Side-chain changes in a nanobody designed against bacteriophage HK97 gp40

The target was bacteriophage HK97 gp40, with the sequence: MAHSITVKLNKPAREFQAGESIGFNVRAGVQYYDRQSKKKEWTNYSAAVFARPGPQADYYRSVLVEGSIVELTGDSIKVDVYQGNNGQTNTLELQNAKIGFVSSGQQQSSQATSGAEQFDDSIPF

The starting nanobody, numbered sequentially along its chain, was: QLQLVESGGGLVQAGGSMRLSCAASRNDGVRPDGWHRQAPGKQRELVAKIIGDKAYYADSVKGRFTISRDNTKNTVYLQMNSLKVEDTAVYYCAADNLVTFDDYWGQGTQVTVSS

Structure prediction before any mutation:
């Protein structure tokens, strides 16, 4: 494993048939403040994760929804470049991605937001 | 002005070939990335999708259809070979916005395969 990201999903993963497996195309943006431009900017990620039909696919379908916090780990990242009339859009595509930690769309991870759950003091710092 | 423009559909004999094209304006980060189809009385199904530089296919078309993309023309293609009567459907181009992740669909092009 070479690359791991933890992201909040802005949209449900897009399900597609992948031979005998069910594929889920996970798209996510990670926002940051860019001090040079003085604006909030986004890093865009894409990954395809695969499940066997049945319980595993049902689980992925239920948790890969808007608002879920998902850990994705891939072997490598490929930069997918789109050159539009109004500028370039880069997407970091995780190769051979696997799902790790998941927090459902009903709850945001307090670890990701640093102290978000004051009454549940589970933050390690 | 932002629309998915599909072309290439029509009537073809079984065993024949046909190529569909779908272009989008290069504005606003919308990129065509897939094809779906809907036969009469059936649900819309994925035919082919590109994620990054990898292509994925429905089992029913694997080995016969090839999806490809020309980024300089913001166009996705579906090369359909060895067509069967069961390939008869309305074919829809799919795209998404690379920034907002909103989905876009073409108006569809009819493909009819006769025996």
């Amino acid at each position: 494993m070479a690359h791991s990201i933890t992201v909040k999903l802005n949209k449900p993963a897009r399900e597609f048939q992948a031979g005998e497996s069910i594929g889920f195309n996970v798209r996510a943006g990670v926002q940051y403040y860019d001090r040079q431009s003085k604006k909030k900017e986004w890093t865009n990620y894409s990954a395809a994760v695969f499940a066997r039909p049945g319980p595993q696919a049902d689980y992925y379908r239920s948790v890969l929804v808007e608002g879920s916090i998902v850990e994705l780990t891939g072997d490598s990242i490929k930069v997918d470049v789109y050159q539009g009339n109004n500028g370039q859009t880069n997407t970091l595509e995780l190769q051979n991605a696997k799902i790790g930690f998941v927090s459902s769309g009903q709850q945001q991870s307090s670890q990701a937001t640093s102290g978000a759950e004051q009454f549940d003091d589970s933050i390690p710092f | 002005q932002l629309q998915l423009v599909e072309s290439g559909g029509g009537l073809v004999q079984a065993g024949g070939s046909m190529r569909l094209s779908c272009a989008a304006s290069r504005n606003d980060g919308v990129r065509p990335d897939g094809w779906h189809r809907q036969a009469p009385g059936k649900q819309r199904e994925l035919v082919a999708k590109i994620i990054g530089d990898k292509a994925y296919y429905a089992d029913s078309v694997k080995g016969r259809f090839t999806i490809s993309r020309d980024n300089t023309k913001n166009t996705v293609y579906l090369q359909m070979n060895s067509l069967k009567v069961e390939d008869t459907a309305v074919y829809y181009c799919a795209a998404d916005n690379l920034v907002t992740f909103d989905d876009y669909w073409g108006q569809g092009t009819q493909v009819t395969v006769s025996s």

Every structure and every effect on binding described here was predicted by computation rather than measured.

The first trial modeled Arg31→Trp, Lys49→Tyr and Ile51→Phe, which appeared to impair predicted binding relative to the starting design. In CDR1, Trp31 still lay against target Tyr82 but lost the arginine's salt bridge to target Asp80. In CDR2, both original residues had rested on target Phe16. The binder shifted, and their aromatic replacements met target Asn25 and its neighbors instead, suggesting that the two rings fitted poorly beside Phe16.

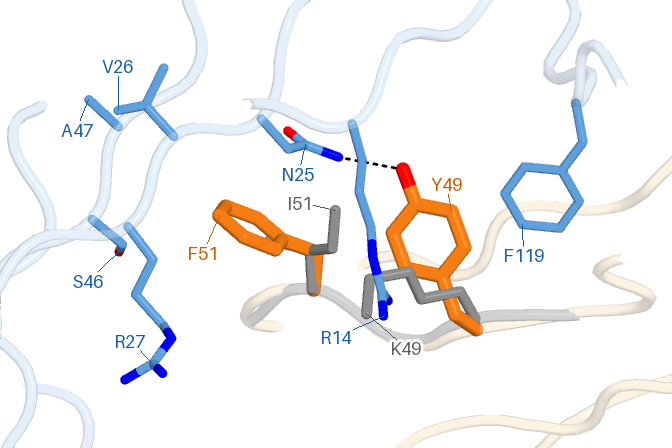
Ile51→Phe and Lys49→Tyr near target Arg14, Asn25 and Arg27, with the old binder laid onto the new pose, old side chains gray, new ones orange and target residues blue. The close-ups each come from a single predicted structure, whose polar contacts are dashed; the text counts only contacts that most of the models share.

Predicted binding after Gly29→Asp, Gly52→Phe and Leu98→Pro was worse than that of the running best. Asp29 found no stable partner, Phe52 settled against target Ser46, Ala47 and Glu93, and Pro98 kept the leucine's contacts with target Tyr82 and Thr89. Binder Phe101 lost a backbone hydrogen bond to target Arg14, but the contacts gave no clear explanation for the decline.

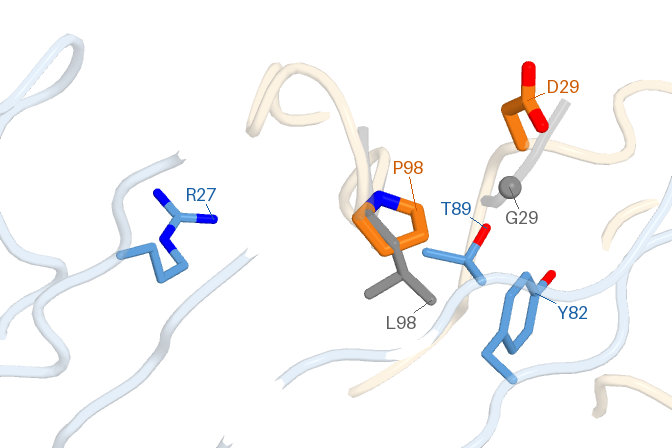
Leu98→Pro and Gly29→Asp with target Arg27, Tyr82 and Thr89.

After Asp28→Tyr, Ile51→Val and Leu98→Asp, the binder was predicted to hold the target more loosely than the running best did. Tyr28 leaned on target Asn86, while the shorter Val51 no longer reached target Ala48. Asp98 exchanged packing against target Tyr82 and Thr89 for a salt bridge to Arg27 and a hydrogen bond to Thr91. These polar gains may not have repaid the lost nonpolar contact.

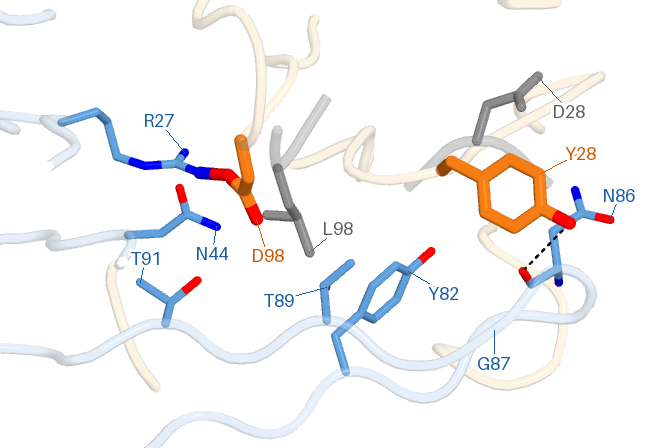
Leu98→Asp and Asp28→Tyr with target Arg27, Tyr82, Asn86 and Thr91.

Arg31→Tyr, Lys49→Ile and Asp96→Leu were evaluated next, and the resulting binder was predicted to be about as tight as the running best. Positions 31 and 96 gave up salt bridges to target Asp80, Arg14 and Arg27, although Tyr31 still touched Tyr82 and Leu96 touched Arg27. Ile49 lay against target Arg14 and Phe16, and binder Asp33 paired with Arg14. Gains and losses may have canceled, and the starting design was retained.

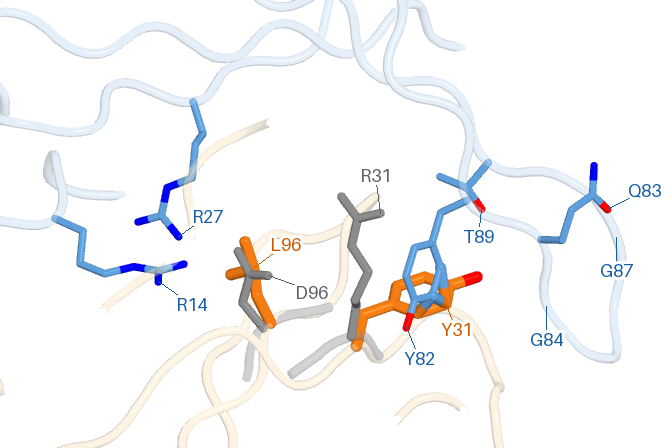
Arg31→Tyr and Asp96→Leu with target Arg14, Arg27 and Tyr82.

The fifth trial modeled Lys49→Gln and Ile51→Asn, which appeared to impair predicted binding severely. The binder could not be placed reliably, so its new contacts were unknown. Both original side chains had offered hydrocarbon surface to target Phe16, and polar amides were probably poor partners for that ring.

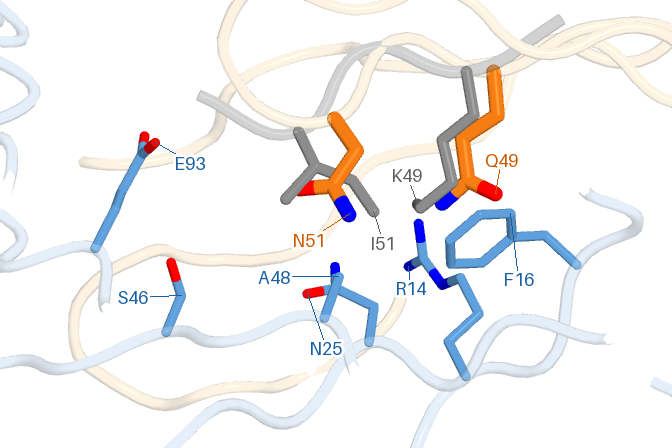
Ile51→Asn and Lys49→Gln with target Phe16, Asn25 and Ala48.

Predicted binding after Lys49→Ile and Phe101→Trp was better than that of the running best, and both changes were carried forward. Ile49 preserved the contact with target Phe16 while removing a positive charge near target Arg14, which now paired with binder Asp33 in place of Asp103. In CDR3, Trp101 covered target Lys11, Arg27 and Ala28 as phenylalanine had, though without the backbone bond to Arg14. Either the nonpolar residue at 49 or the broader ring at 101 could have supplied the gain.

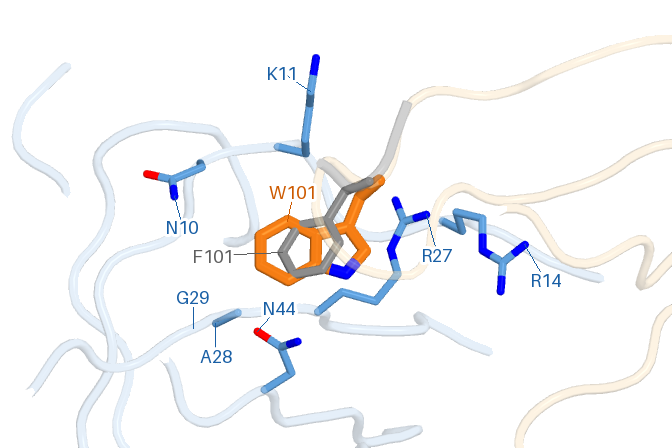
Phe101→Trp with target Lys11, Arg27 and Ala28.

After Gly29→Tyr, Gly52→Ser and Trp101→Tyr, the binder was predicted to hold the target more tightly than the running best did, and all three changes were kept. Tyr101 retained the ring packing and added hydrogen bonds to target Asn44 and the backbone of Ala28 and Gly29, while its own backbone bonded to target Arg27. A ring tipped with a hydroxyl seemed well suited to this partly polar site. Ser52 gained a hydrogen bond to target Glu93, whereas Tyr29 only grazed the target. The individual contributions were not separated.

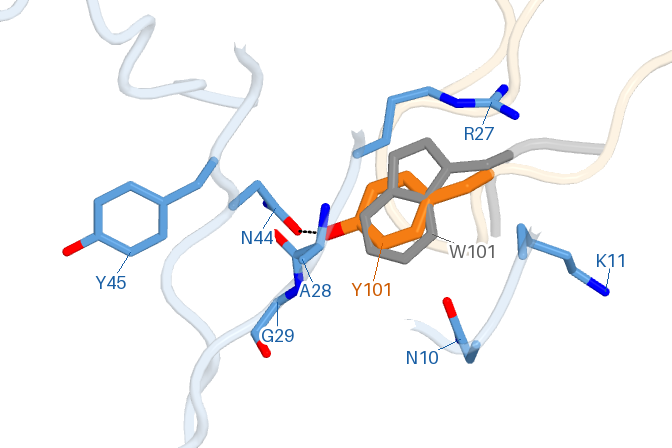
Trp101→Tyr with target Arg27, Ala28, Gly29 and Asn44.

Evaluation of Asn27→Asp, Asp28→Met and Tyr29→Arg gave a binder predicted to be looser than the running best. Binder positions 27 and 29 remained at the fringe of the interface. Asp28 had both packed against target Asn86 and hydrogen bonded to the Asn85–Asn86 loop, whereas Met28 made only bonds between backbones. Losing a short polar side chain beside this polar loop may have contributed.

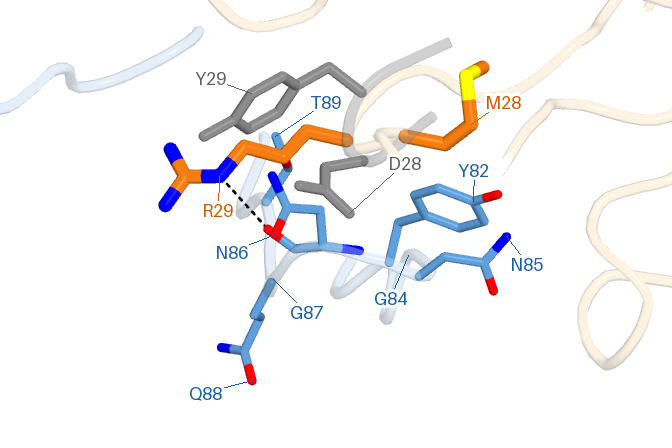
Asp28→Met and Tyr29→Arg with target Tyr82, Asn85 and Asn86.

The ninth trial modeled Val30→Gly and Tyr56→Val, which appeared to weaken predicted binding greatly. No dependable arrangement of the complex emerged. Tyr56 had spanned target Phe16, Ala18 and Phe50, a nonpolar patch that valine was probably too small to cover. Val30 had bonded to target Tyr82 through its backbone, which glycine could also do, although added flexibility may have unsettled CDR1.

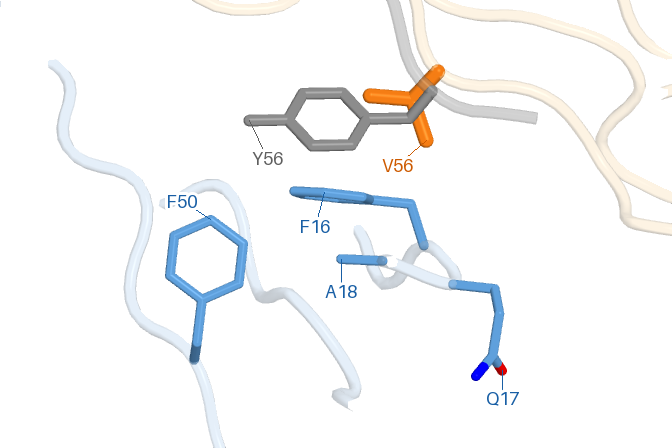
Tyr56→Val with target Phe16, Ala18 and Phe50.

Predicted binding after Arg31→Tyr, Tyr57→Leu and Asp96→Lys was far worse than that of the running best. Lys96 replaced salt bridges to target Arg14 and Arg27 with a positive charge close to Arg14. Tyr31 lost the bridge to target Asp80, and position 57 stayed marginal. Because Arg31→Tyr had been tolerated alongside an uncharged Leu96 in the fourth trial, repulsion at 96 was the likelier cause, although the backgrounds differed.

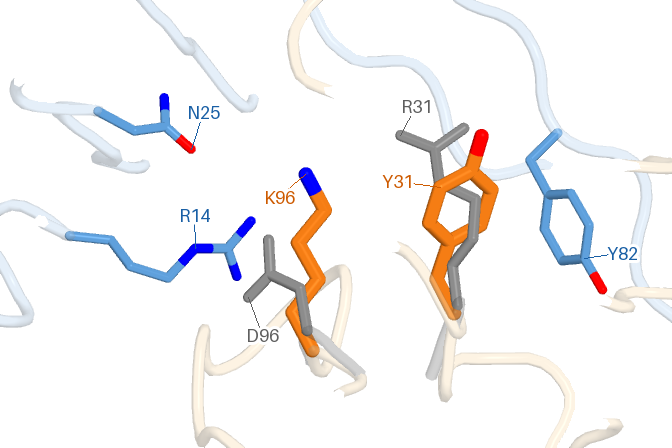
Asp96→Lys and Arg31→Tyr with target Arg14, Asn25 and Tyr82, the old binder laid onto the new pose.

After Asp33→Arg, Asp96→Gly and Tyr101→Arg, the binder was expected to hold the target far more loosely than the running best did, and its position became uncertain. The changes removed two acidic partners of target Arg14, together with the ring that had covered target Lys11, Arg27, Ala28 and Gly29. This basic surface would plausibly repel the incoming arginines.

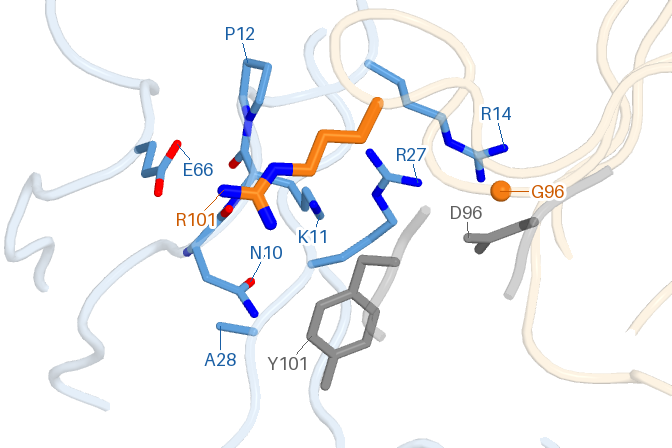
Tyr101→Arg and Asp96→Gly with target Lys11, Arg14 and Arg27, the variant laid onto the earlier design's pose.

Asp33→Tyr, Ile51→Trp and Val99→His were then evaluated, giving a binder predicted to be much looser than the running best. Without a trustworthy model of the complex, only the former contacts offered clues. Tyrosine could not reproduce the salt bridge from Asp33 to target Arg14, and tryptophan may have been too bulky for the place of Ile51 against target Phe16 and Asn25. Binder Val99 had made little contact.

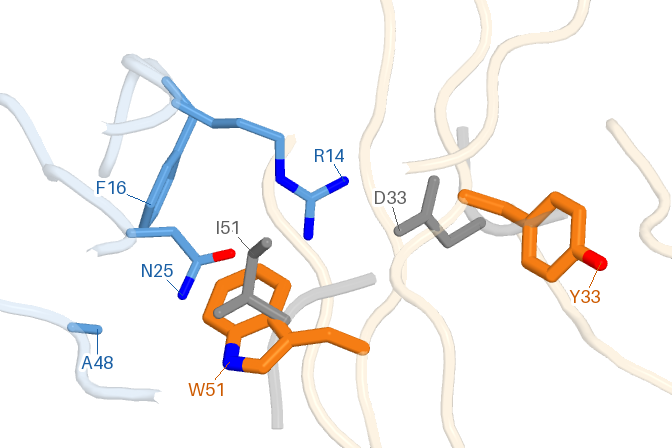
Ile51→Trp and Asp33→Tyr with target Arg14, Phe16 and Asn25, the variant laid onto the earlier design's pose.

The thirteenth trial modeled Asp28→Ser and Asp103→Trp, which appeared to leave predicted binding about the same, and neither was kept. The binder shifted, with Ser28 resting against target Gly84 and Asn86 and Trp103 against target Arg14. The hydrogen bonds of Asp28 and the salt bridge from Asp103 to target Arg27 thus seemed replaceable when other contacts formed.

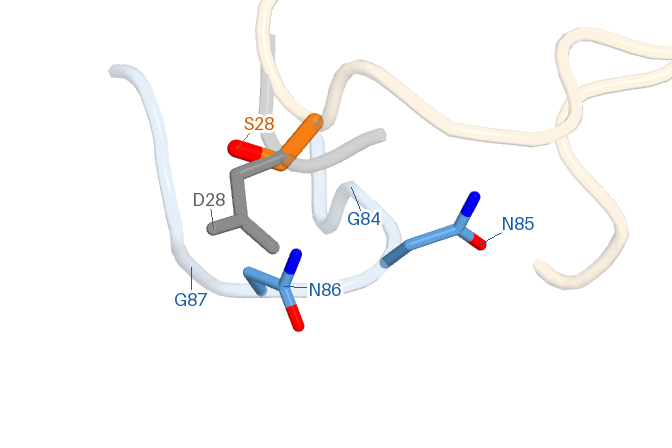
Asp28→Ser with target Gly84, Asn85 and Asn86.

Predicted binding after Asp33→Glu, Ile51→Leu and Tyr101→Phe was worse than that of the running best. Glu33 kept the salt bridge to target Arg14, and Leu51 still met target Phe16 and Asn25. Phe101 retained most of the ring packing but lost the hydrogen bonds to target Ala28, Gly29 and Asn44. This pointed to the tyrosine hydroxyl, although a subtler misfit at 33 or 51 remained possible.

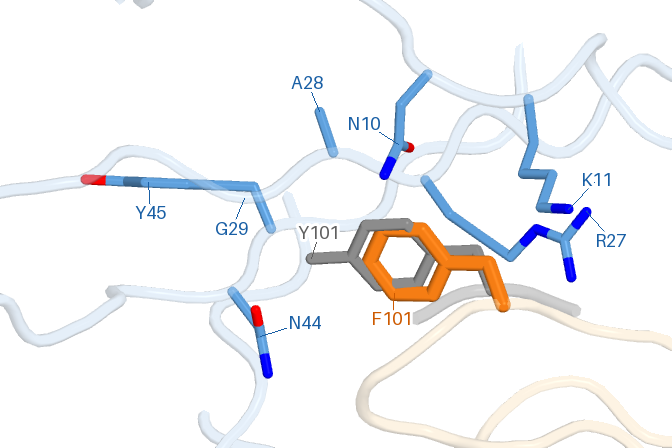
Tyr101→Phe with target Ala28, Gly29 and Asn44.

After Tyr29→Asp and Ser52→Arg, the binder was predicted to hold the target much more loosely than the running best did. Yet Asp29 gained a hydrogen bond to target Thr89, and Arg52 formed a salt bridge with target Glu93 and hydrogen bonds to Leu94 and Gln95. Elsewhere, binder Tyr56 left target Phe50, and binder Asp59 lost a bond to target Gln17. Accommodating the long arginine may have disturbed its neighbors, but the contacts did not explain so large a loss.

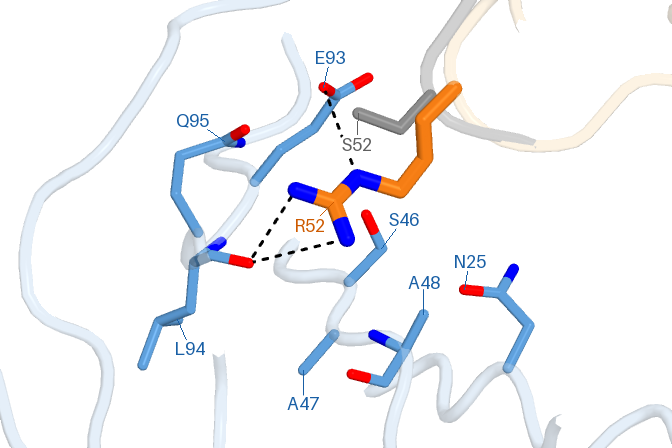
Ser52→Arg with target Glu93, Leu94 and Gln95.

Evaluation of Arg31→Glu and Ile51→Leu gave a binder predicted to be far looser than the running best. Leu51 again kept the isoleucine's partners. Glu31 remained against target Tyr82 but could not form a salt bridge with target Asp80, which carried the same charge. Since the earlier variant containing Leu51 had suffered less, the charge reversal probably accounted for much of the decline.

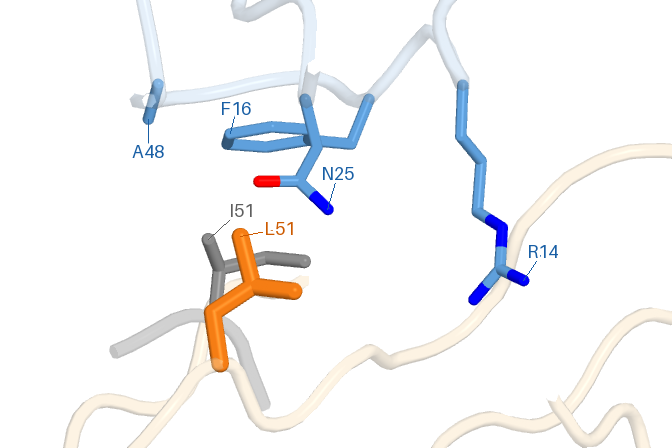
Ile51→Leu with target Phe16, Asn25 and Ala48.

The seventeenth trial modeled Asn27→His and Asp102→Trp, which appeared to impair predicted binding. His27 made no lasting contact, and the asparagine had made little. Trp102 traded a salt bridge with target Lys11 for packing against target Arg14, while the adjacent Tyr101 lost its packing and backbone bond to target Arg27. The larger residue may have unseated this part of CDR3.

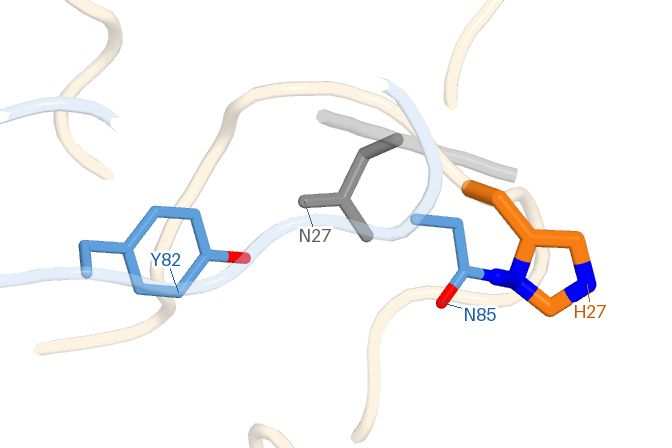
Asn27→His with target Tyr82 and Asn85.

The best design overall came from the seventh trial. It differed from the start by Gly29→Tyr, Lys49→Ile, Gly52→Ser and Phe101→Tyr, and was predicted to bind far better. Its sequence was: QLQLVESGGGLVQAGGSMRLSCAASRNDYVRPDGWHRQAPGKQRELVAIIISDKAYYADSVKGRFTISRDNTKNTVYLQMNSLKVEDTAVYYCAADNLVTYDDYWGQGTQVTVSS

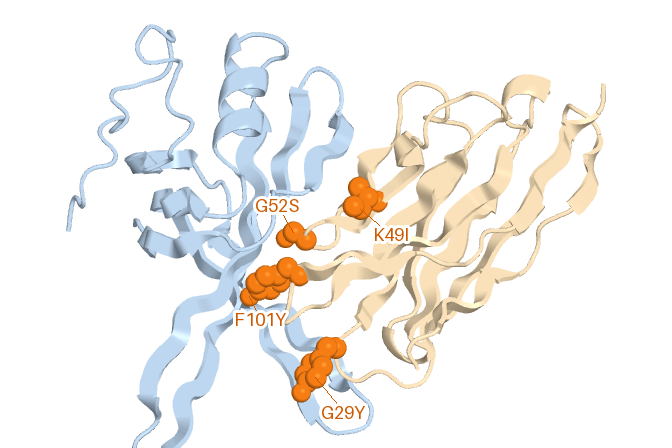
The whole final complex, with the target pale blue, the binder pale orange and the side chains that differ from the start as orange spheres.

The predictions favored a binder that covered target Phe16 and its surroundings with aliphatic side chains at 46, 49 and 51 and a tyrosine at 56. Against the basic patch of target Lys11, Arg14 and Arg27, they favored acidic residues at 33, 96 and 102, with a tyrosine at 101 that could both pack and hydrogen bond. A small polar residue at 52 suited target Glu93, arginine at 31 suited target Asp80 and Tyr82, and aspartate or serine at 28 suited the target loop around Asn86. Individual salt bridges from binder positions 31, 96 and 103 could apparently be traded for other contacts.

Because changes always came in groups, these preferences remained inferences. On that basis, the predictions favored avoiding positive charge opposite the basic patch, negative charge at 31, aromatic or polar residues at 51, a small residue at 56, and bulky residues at 52, even when that bulk added contacts.